# Substitutions in a minibinder against a bacterial Aha1-like protein

The target is a bacterial protein containing an Activator of Hsp90 ATPase homologue 1/2-like C-terminal domain. The binder is a 92-residue minibinder.

Target sequence: MKSEIKISGDRLQITRVFHAPRALVFGWWTQAEKLRQWSGCKQATACEIVMDFRVGGGFTQKMQIAVNGGTCEFSFSGTYQEIVDPERIVYRADFGNVATRVTVEFFEEGQHTKVVLTHEGFPDESFCKNVSQGTSESLDKLDVLMAGQAMVSPL

Starting binder: GRSVVARTSPGITLRISKSATADELVIEFLDEDGDPDDAFTTLRMPRADPDDPDRPRTDEEIVDDMLEALAIVPGIDDDAELREALREVLRQ

The two are predicted to dock like this:
């Protein structure tokens, strides 16, 4: 696990290498039942996802976050703008009236996949840093899941 | 129950009430127009302490815990006006 994080103005970039083929890694972004398993910060206790994975399709993600003995509900929604399987996904992610854009790029590096996630349009650096932490924690969960998947995949 | 409205800095309004169905404080996050905020929608703080469910939190403990929990939401400051709004709801 090693996320490299860069924050510059209204833009966040996270780079991470997964020990899996690109088509497999890409596939973890394409179905609600897969996303539900890894999307969300460490404190997330429930995750509901509805999605139509196609250009022009929408998604909604709702999370319950445990905080200080209580529960906070956090959600966001958006629209897929580009899908180039298995290389790139671009979507709009709306946080209330704040419209952001996420670009996820998948590069082959031998038997591994380098993912470069760029998230831009944040109104301030504090929100950007919080999203960066939650995204990095989500990718940690994905890394564990794919390690378990590789063990059961015979060929 | 009766709600209390607290305005925070830039365009977020908190509507604070007691839950009708559980012993808990509820904060609803509203935008400038009074519509639900799509990013943060609710924060629920039960009087029961999850670490010690046989000893419910006191009013001051809930106020402190709620303010600490609100720190995850950008633009909400711990101030006397917000604390009094929470206490007003608890007195109902």
């Amino acid at each position: 696990m090693k996320s490299e994080i860069k924050i510059s103005g209204d833009r966040l970039q996270i780079t991470r290498v997964f020990h899996a083929p690109r088509a497999l890694v890409f596939g973890w972004w394409t179905q609600a039942e897969k996303l539900r398993q890894w999307s969300g910060c460490k404190q997330a206790t429930a995750c509901e996802i509805v999605m139509d994975f196609r250009v022009g399709g929408g998604f909604t993600q709702k999370m319950q976050i445990a905080v200080n003995g209580g529960t906070c509900e956090f959600s966001f929604s958006g629209t897929y703008q580009e899908i180039v399987d298995p290389e790139r996904i671009v979507y709009r992610a709306d946080f209330g009236n704040v419209a952001t854009r996420v670009t996820v790029e998948f590069f082959e590096e031998g038997q591994h996949t380098k993912v470069v996630l760029t998230h831009e349009g944040f109104p301030d650096e504090s929100f950007c840093k919080n999203v960066s932490q939650g995204t990095s924690e989500s990718l940690d969960k994905l890394d564990v899941l794919m390690a378990g998947q590789a063990m059961v995949s015979p060929l | 129950g009766r709600s209390v409205v607290a305005r925070t800095s830039p365009g977020i309004t908190l509507r604070i009430s007691k839950s009708a169905t559980a012993d808990e404080l509820v904060i609803e996050f509203l935008d400038e127009d009074g519509d639900p905020d799509d990013a943060f929608t609710t924060l629920r703080m039960p009087r029961a302490d999850p670490d010690d469910p046989d000893r419910p939190r006191t009013d001051e403990e809930i106020v402190d815990d709620m303010l600490e929990a609100l720190a995850i939401v950008p633009g909400i400051d711990d101030d006397a006006e917000l604390r009094e709004a929470l206490r007003e709801v608890l007195r109902q």

The site centres on the target strand from G70 to S77. Around it lie the target's V67, its N68–G69 turn, the stretch from D94 to V98, and a helix bearing F127 and N130. The starting binder pairs its fourth strand with the central target strand and rests its helix against target V67 and N68.

All structures here are model-generated, and the effects on binding are predicted from them, not measured. Each round makes substitutions in the parent, the best binder so far.

## Round 1: A39Q, P46K, R57L

Q: Binder A39 packs against target F74 and F95 and pairs with the S75 backbone. Binder P46 grazes target G69 and G70, while binder R57 hydrogen-bonds to the target backbone at N68 and G69. What follows from replacing them?

A: The set is predicted to destabilize the complex greatly. No reliable binding arrangement emerges. Leucine cannot make arginine's side-chain bonds, which may contribute.

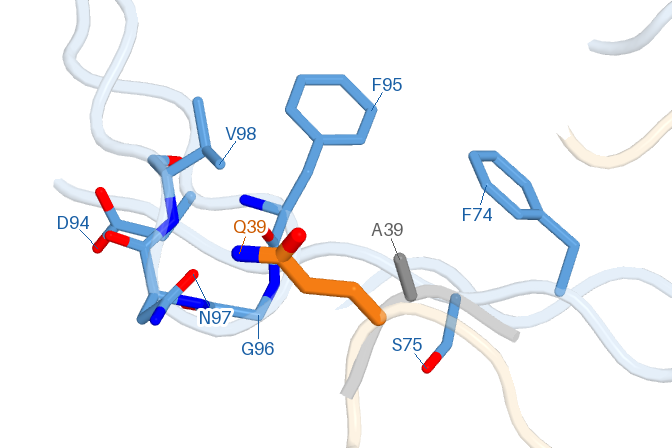
A39Q, laid onto the parent's pose near target F74, S75 and F95, with the old side chain gray, the new one orange and target residues blue. Throughout, dashed lines are the polar contacts of just the one model drawn; the text follows the consensus of the predictions, so the two can differ.

## Round 2: T41H, M45K, E68H

Q: Binder T41 hydrogen-bonds to target E73, binder M45 lies against target N68 and G70, and binder E68 bonds to target N68. How do histidines and a lysine fare?

A: Strong destabilization is predicted, and the binder cannot be placed with confidence. Disturbing both the strand and the contacts around the target's turn may be too much.

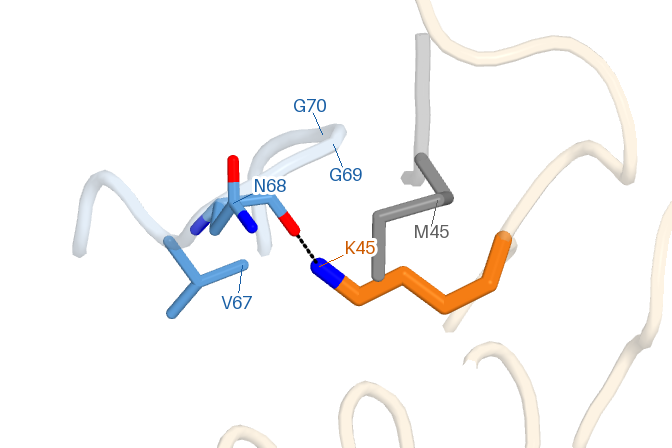
M45K beside target V67, N68, G69 and G70.

## Round 3: E68A, A69S

Q: In the binder helix, E68 bonds to target N68, and A69 rests on target V67. What happens when the polar side chain moves one position along?

A: Predicted stability is essentially unchanged, so the parent stays. Binder A68 only brushes target N68, but binder S69 bonds to that residue and to the target V67 backbone. Serine may make up for the lost glutamate.

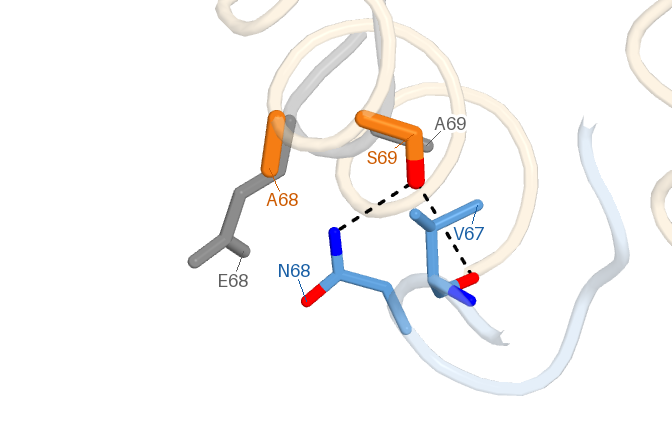
A69S and E68A beside target V67 and N68.

## Round 4: A39P, T41L, M45Y

Q: Binder A39 and T41 pair with target S75 and E73 respectively, and binder M45 covers target N68 and G70. What do these replacements do?

A: They are predicted to leave the complex about as stable, and are not kept. Binder Y45 bonds to the target backbone at V67 and N68, and binder L41 meets target C72 and F74. Proline has no backbone NH to donate, but binder F40 takes over the pairing with target S75, so gains plausibly offset losses.

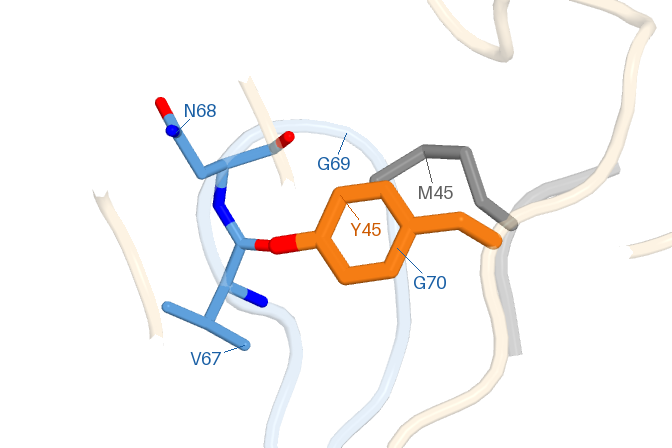
M45Y with target V67 through G70.

## Round 5: A39L, R44Q

Q: Binder A39 contacts target F74, S75 and F95, while binder R44 pairs backbone to backbone with target T71. What comes of enlarging the first and neutralizing the second?

A: The pair is predicted to stabilize the complex, and this variant becomes the parent. The binder shifts: its L39 lies against target S75 and F76, and its D37, T41 and I72 reach target G96, F74 and Q43 respectively. Binder Q44 keeps the backbone pairing. Either the new seating or the removed charge could be responsible.

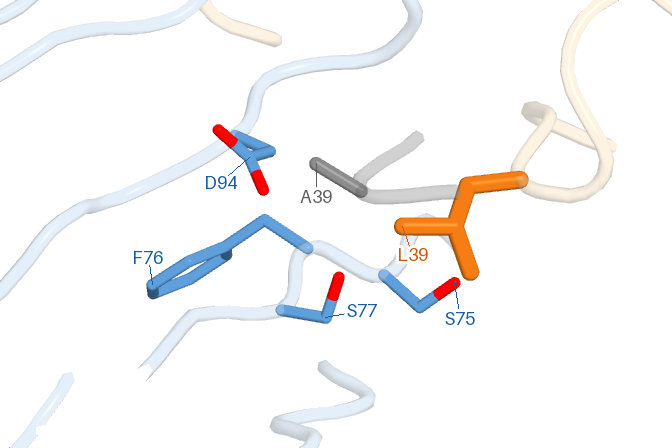
A39L near target S75, F76, S77 and D94, with the old binder laid onto the new pose.

## Round 6: T41S, I76V

Q: Binder T41 now leans on target F74, and binder I76 skims target N130. What if each loses a carbon?

A: The trimming is predicted to destabilize the complex. Binder S41 bonds to target E73, and binder V76 has no lasting contact. The binder shifts again, giving up packing against target G96, F76 and Q43, which the added hydrogen bonds apparently do not repay.

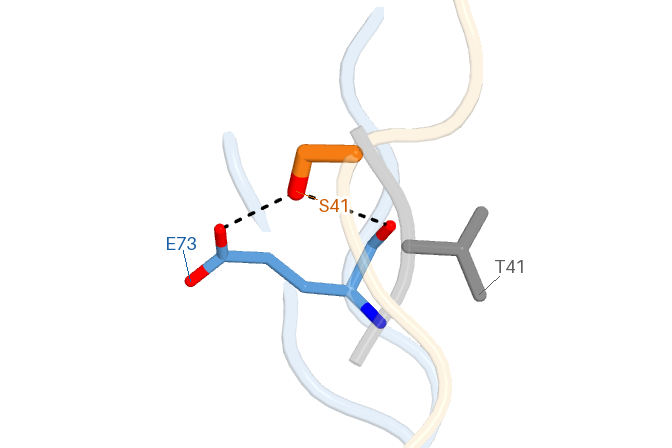
T41S beside target E73, with the old binder laid onto the new pose.

## Round 7: L43W, Q44L

Q: Binder L43 sits against target C72, and binder Q44 pairs with the target T71 backbone. How does a bulkier, less polar strand behave?

A: Destabilization is predicted. Binder W43 spreads over target C72, E73 and F74, and binder L44 keeps the pairing. However, binder T41 and V73 lose target F74, suggesting that the large ring displaces existing packing.

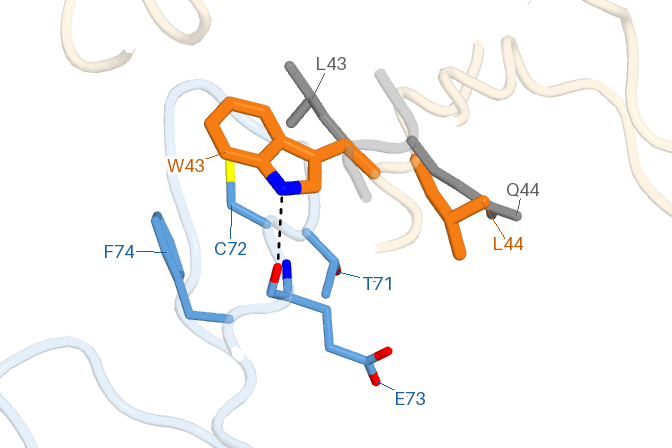
L43W and Q44L along target T71 through F74.

## Round 8: P50E, R57S

Q: Binder P50 rests against target G69, and binder R57 bonds to the target N68 backbone. What do these loop substitutions bring?

A: They are predicted to destabilize the complex severely, leaving no dependable pose. Serine lacks arginine's reach and glutamate lacks proline's rigidity, so the loop may no longer hold the target's turn.

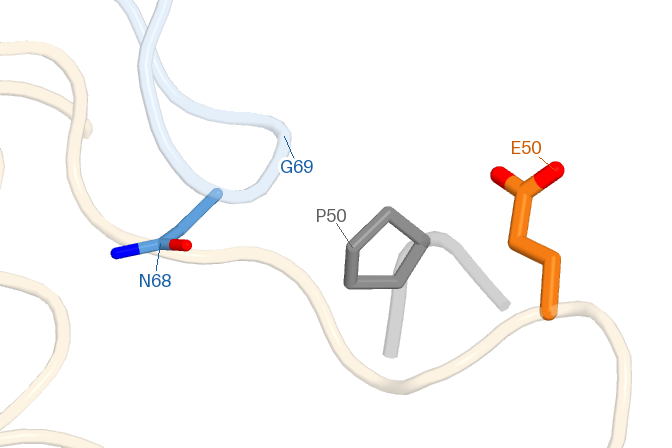
P50E, laid onto the parent's pose near target N68 and G69.

## Round 9: E68M, P74D

Q: Binder E68 touches target V67 and bonds to target N68. Binder P74 nestles among target F74, F95, F127 and V131. What happens when one position loses a charge and the other gains one?

A: A large destabilization is predicted. Binder M68 makes no steady contact, and binder D74 retains only target F74. A carboxylate is costly to bury among nonpolar side chains, which probably adds to the loss at target N68.

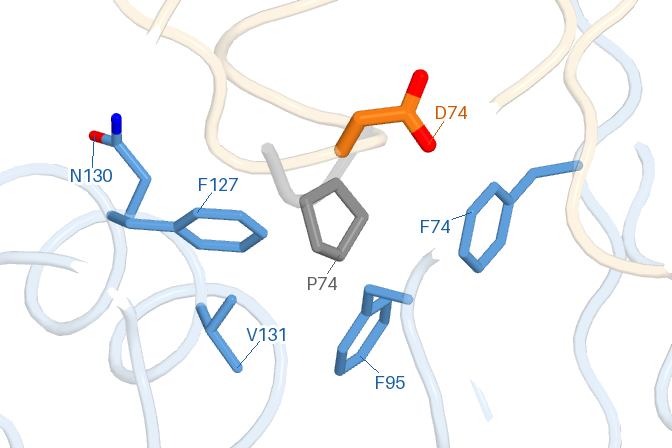
P74D among target F74, F95, F127, N130 and V131.

## Round 10: L39V, L43A, E68T

Q: Binder L39 contacts target S75 and F76, binder L43 meets target C72, and binder E68 engages target V67 and N68. What does shortening all three do?

A: It is predicted to destabilize the complex. Binder V39 and A43 keep their partners, but binder T68 hardly reaches target V67. Binder M45 and D65 also lose interactions with target N68, so a looser hold on the turn is a likely cause.

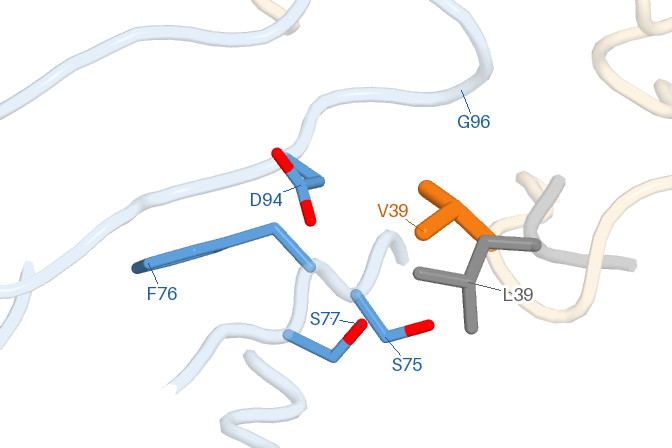
L39V near target S75, F76, S77, D94 and G96.

## Round 11: P10H, P46Y

Q: Binder P10 lightly touches target P123 and D124, as binder P46 does target G69 and G70. How do aromatic replacements fare?

A: The complex is predicted to be strongly destabilized. Binder H10 bonds to target D124 and meets target S126 and F127, while binder Y46 pairs with target G69. Yet binder M45 leaves the turn and binder T41 leaves target F74. The prolines may matter for loop shape more than for contact.

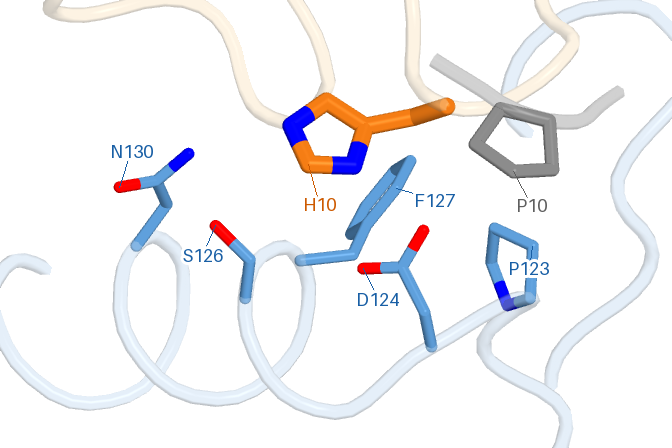
P10H near target P123, D124, S126 and F127.

## Round 12: L30G, L43I

Q: The backbone of binder L30 bonds to target N97, and binder L43 touches target C72. What is the effect of these strand substitutions?

A: Together they are predicted to destabilize the complex. Binder I43 still meets target C72, but binder G30 loses target N97, and binder L39 loses target F76. Flexible glycine may loosen the binder's sheet.

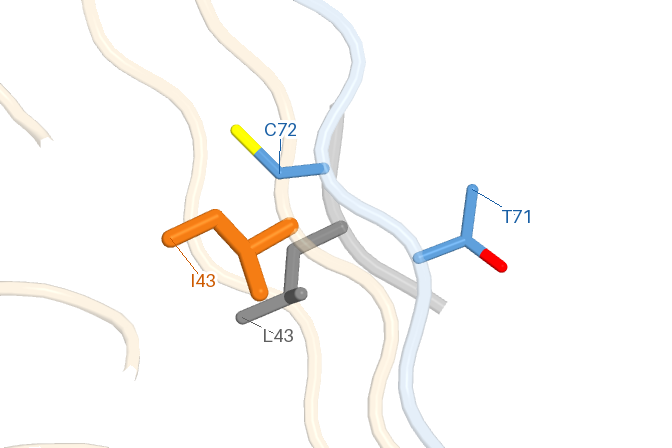
L43I beside target T71 and C72.

## Round 13: G11A, L39A, L43V

Q: Binder G11 grazes target N97, binder L39 lies on target S75 and F76, and binder L43 on target C72. What do small nonpolar residues do here?

A: They are predicted to stabilize the complex, and all three pass into the new parent. Binder A11 packs against target P123 and binder A39 against target F76 and F95, while binder V43 only skims the target strand. Binder F29, E32 and D37 gain interactions with target F95, N97 and G96 respectively. Less bulk may let the binder settle toward that stretch, though no single substitution can be credited.

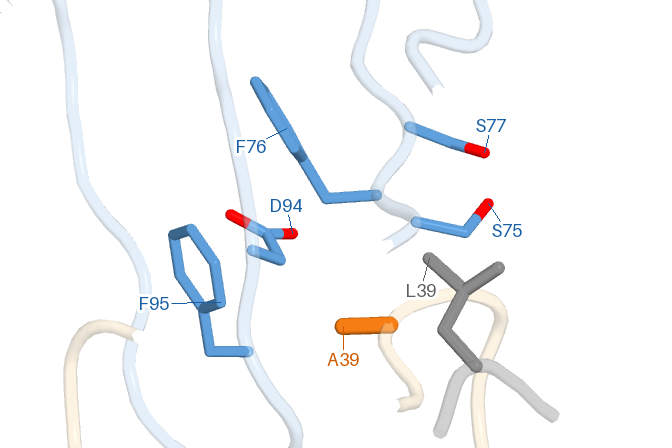
L39A near target S75, F76, S77, D94 and F95.

## Round 14: Q44R, V73L, I76V

Q: Binder Q44 pairs with target T71, binder V73 contacts target F74, and binder I76 has no steady partner. How does this combination compare with the parent?

A: It is predicted to destabilize the complex greatly. Binder R44 keeps the pairing, binder L73 adds target C72, and binder V76 brushes target N130. Binder I12, F29 and E32 lose target F127, F95 and N97 respectively, perhaps because the longer side chains alter the seating.

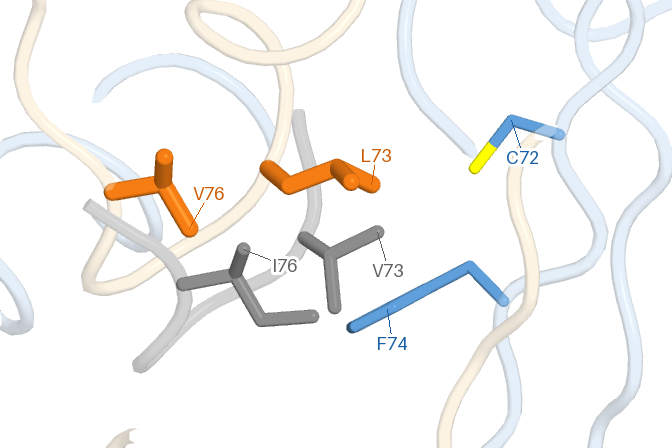
V73L and I76V with target C72 and F74.

## Round 15: A69L, V73L

Q: Binder A69 is in faint contact with target I65, V67 and C72, and binder V73 rests on target F74. What does leucine do at both positions?

A: The prediction is a destabilized complex. Binder L69 reaches target V67 and G70, while binder L73 trades target F74 for C72. Interactions with target F95, G96 and N97 are lost, so added bulk may lever the binder away from them.

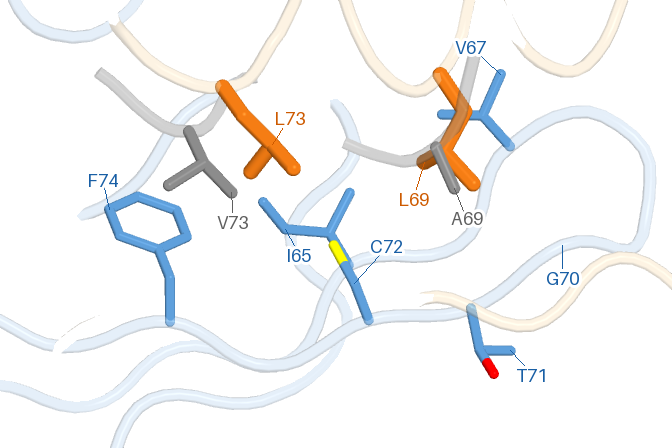
A69L and V73L near target I65, V67, G70, C72 and F74.

## Round 16: Q44R, A71T, V73L

Q: Binder Q44 and A71 bond through their backbones to target T71 and N130 respectively, and binder V73 touches target F74. What results from changing all three?

A: Severe destabilization is predicted. Binder T71 keeps its bond, and binder L73 meets target C72 and N130, but binder R44 loses the strand pairing. Binder I12, F29 and E32 again lose their partners. V73L is a recurring suspect, though never tested alone, and arginine may add to the cost.

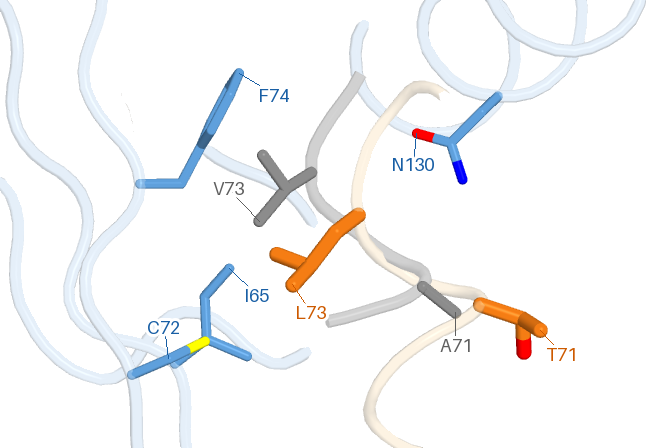
V73L and A71T near target I65, C72, F74 and N130.

## Round 17: D37L, T42R, M45N

Q: Binder D37 bonds to the target G96 backbone, binder T42 pairs with target E73, and binder M45 covers target N68 and G70. How do their replacements fare?

A: They are predicted to destabilize the complex sharply, and no credible pose remains to show why. Leucine cannot form aspartate's hydrogen bond, and asparagine may cover the turn less well than methionine.

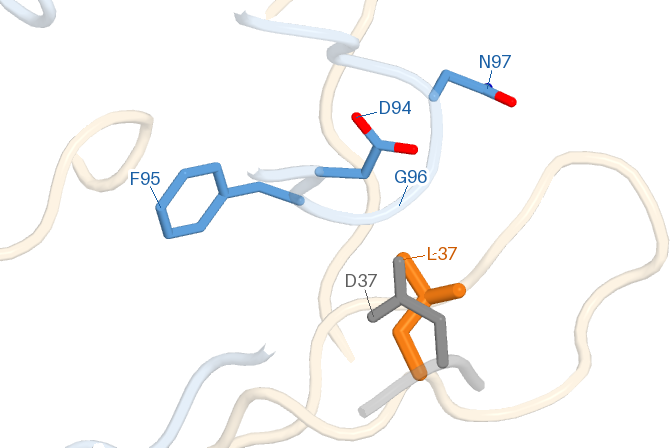
D37L, laid onto the parent's pose near target D94 through N97.

## The final design and what the target wants

The best design comes from round 13, and its confidently modelled complex is predicted to be far more stable than the starting one. It carries G11A, L43V and R44Q, with position 39 back at alanine.

Final binder: GRSVVARTSPAITLRISKSATADELVIEFLDEDGDPDDAFTTVQMPRADPDDPDRPRTDEEIVDDMLEALAIVPGIDDDAELREALREVLRQ

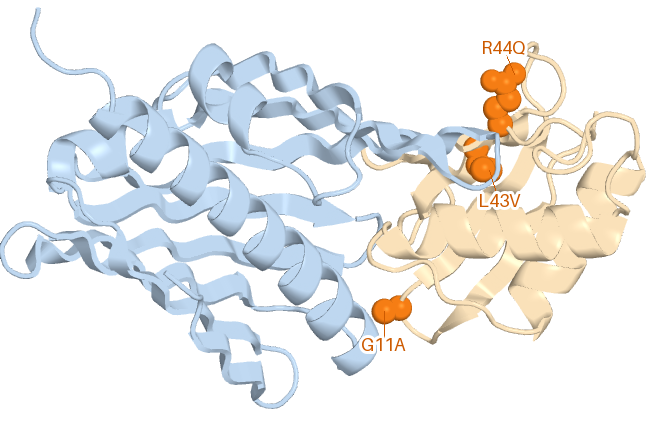
The final complex, with the target pale blue, the binder pale orange and side chains that differ from the start as orange spheres.

The predictions favor a binder strand whose positions 40, 42 and 44 pair with the target backbone at S75, E73 and T71, supported at both ends. At the target's N68–G69 turn, they favor a large uncharged residue at binder position 45, the loop bearing binder P50 and R57, and a hydrogen-bonding side chain on the helix, such as binder E68. At the other end, binder F29, E32, D37 and A39 engage target F95 through N97.

Compact nonpolar side chains suit binder positions 11, 39, 43, 73 and 74 in combination, with P74 facing the target's aromatic cluster, and neutral glutamine suits position 44. The predictions disfavor variants that put charge into that cluster, enlarge binder V73, place glycine at binder position 30 or replace the loop prolines, although each of these changes comes with others. New local contacts often fail to improve predicted stability when contacts elsewhere are given up.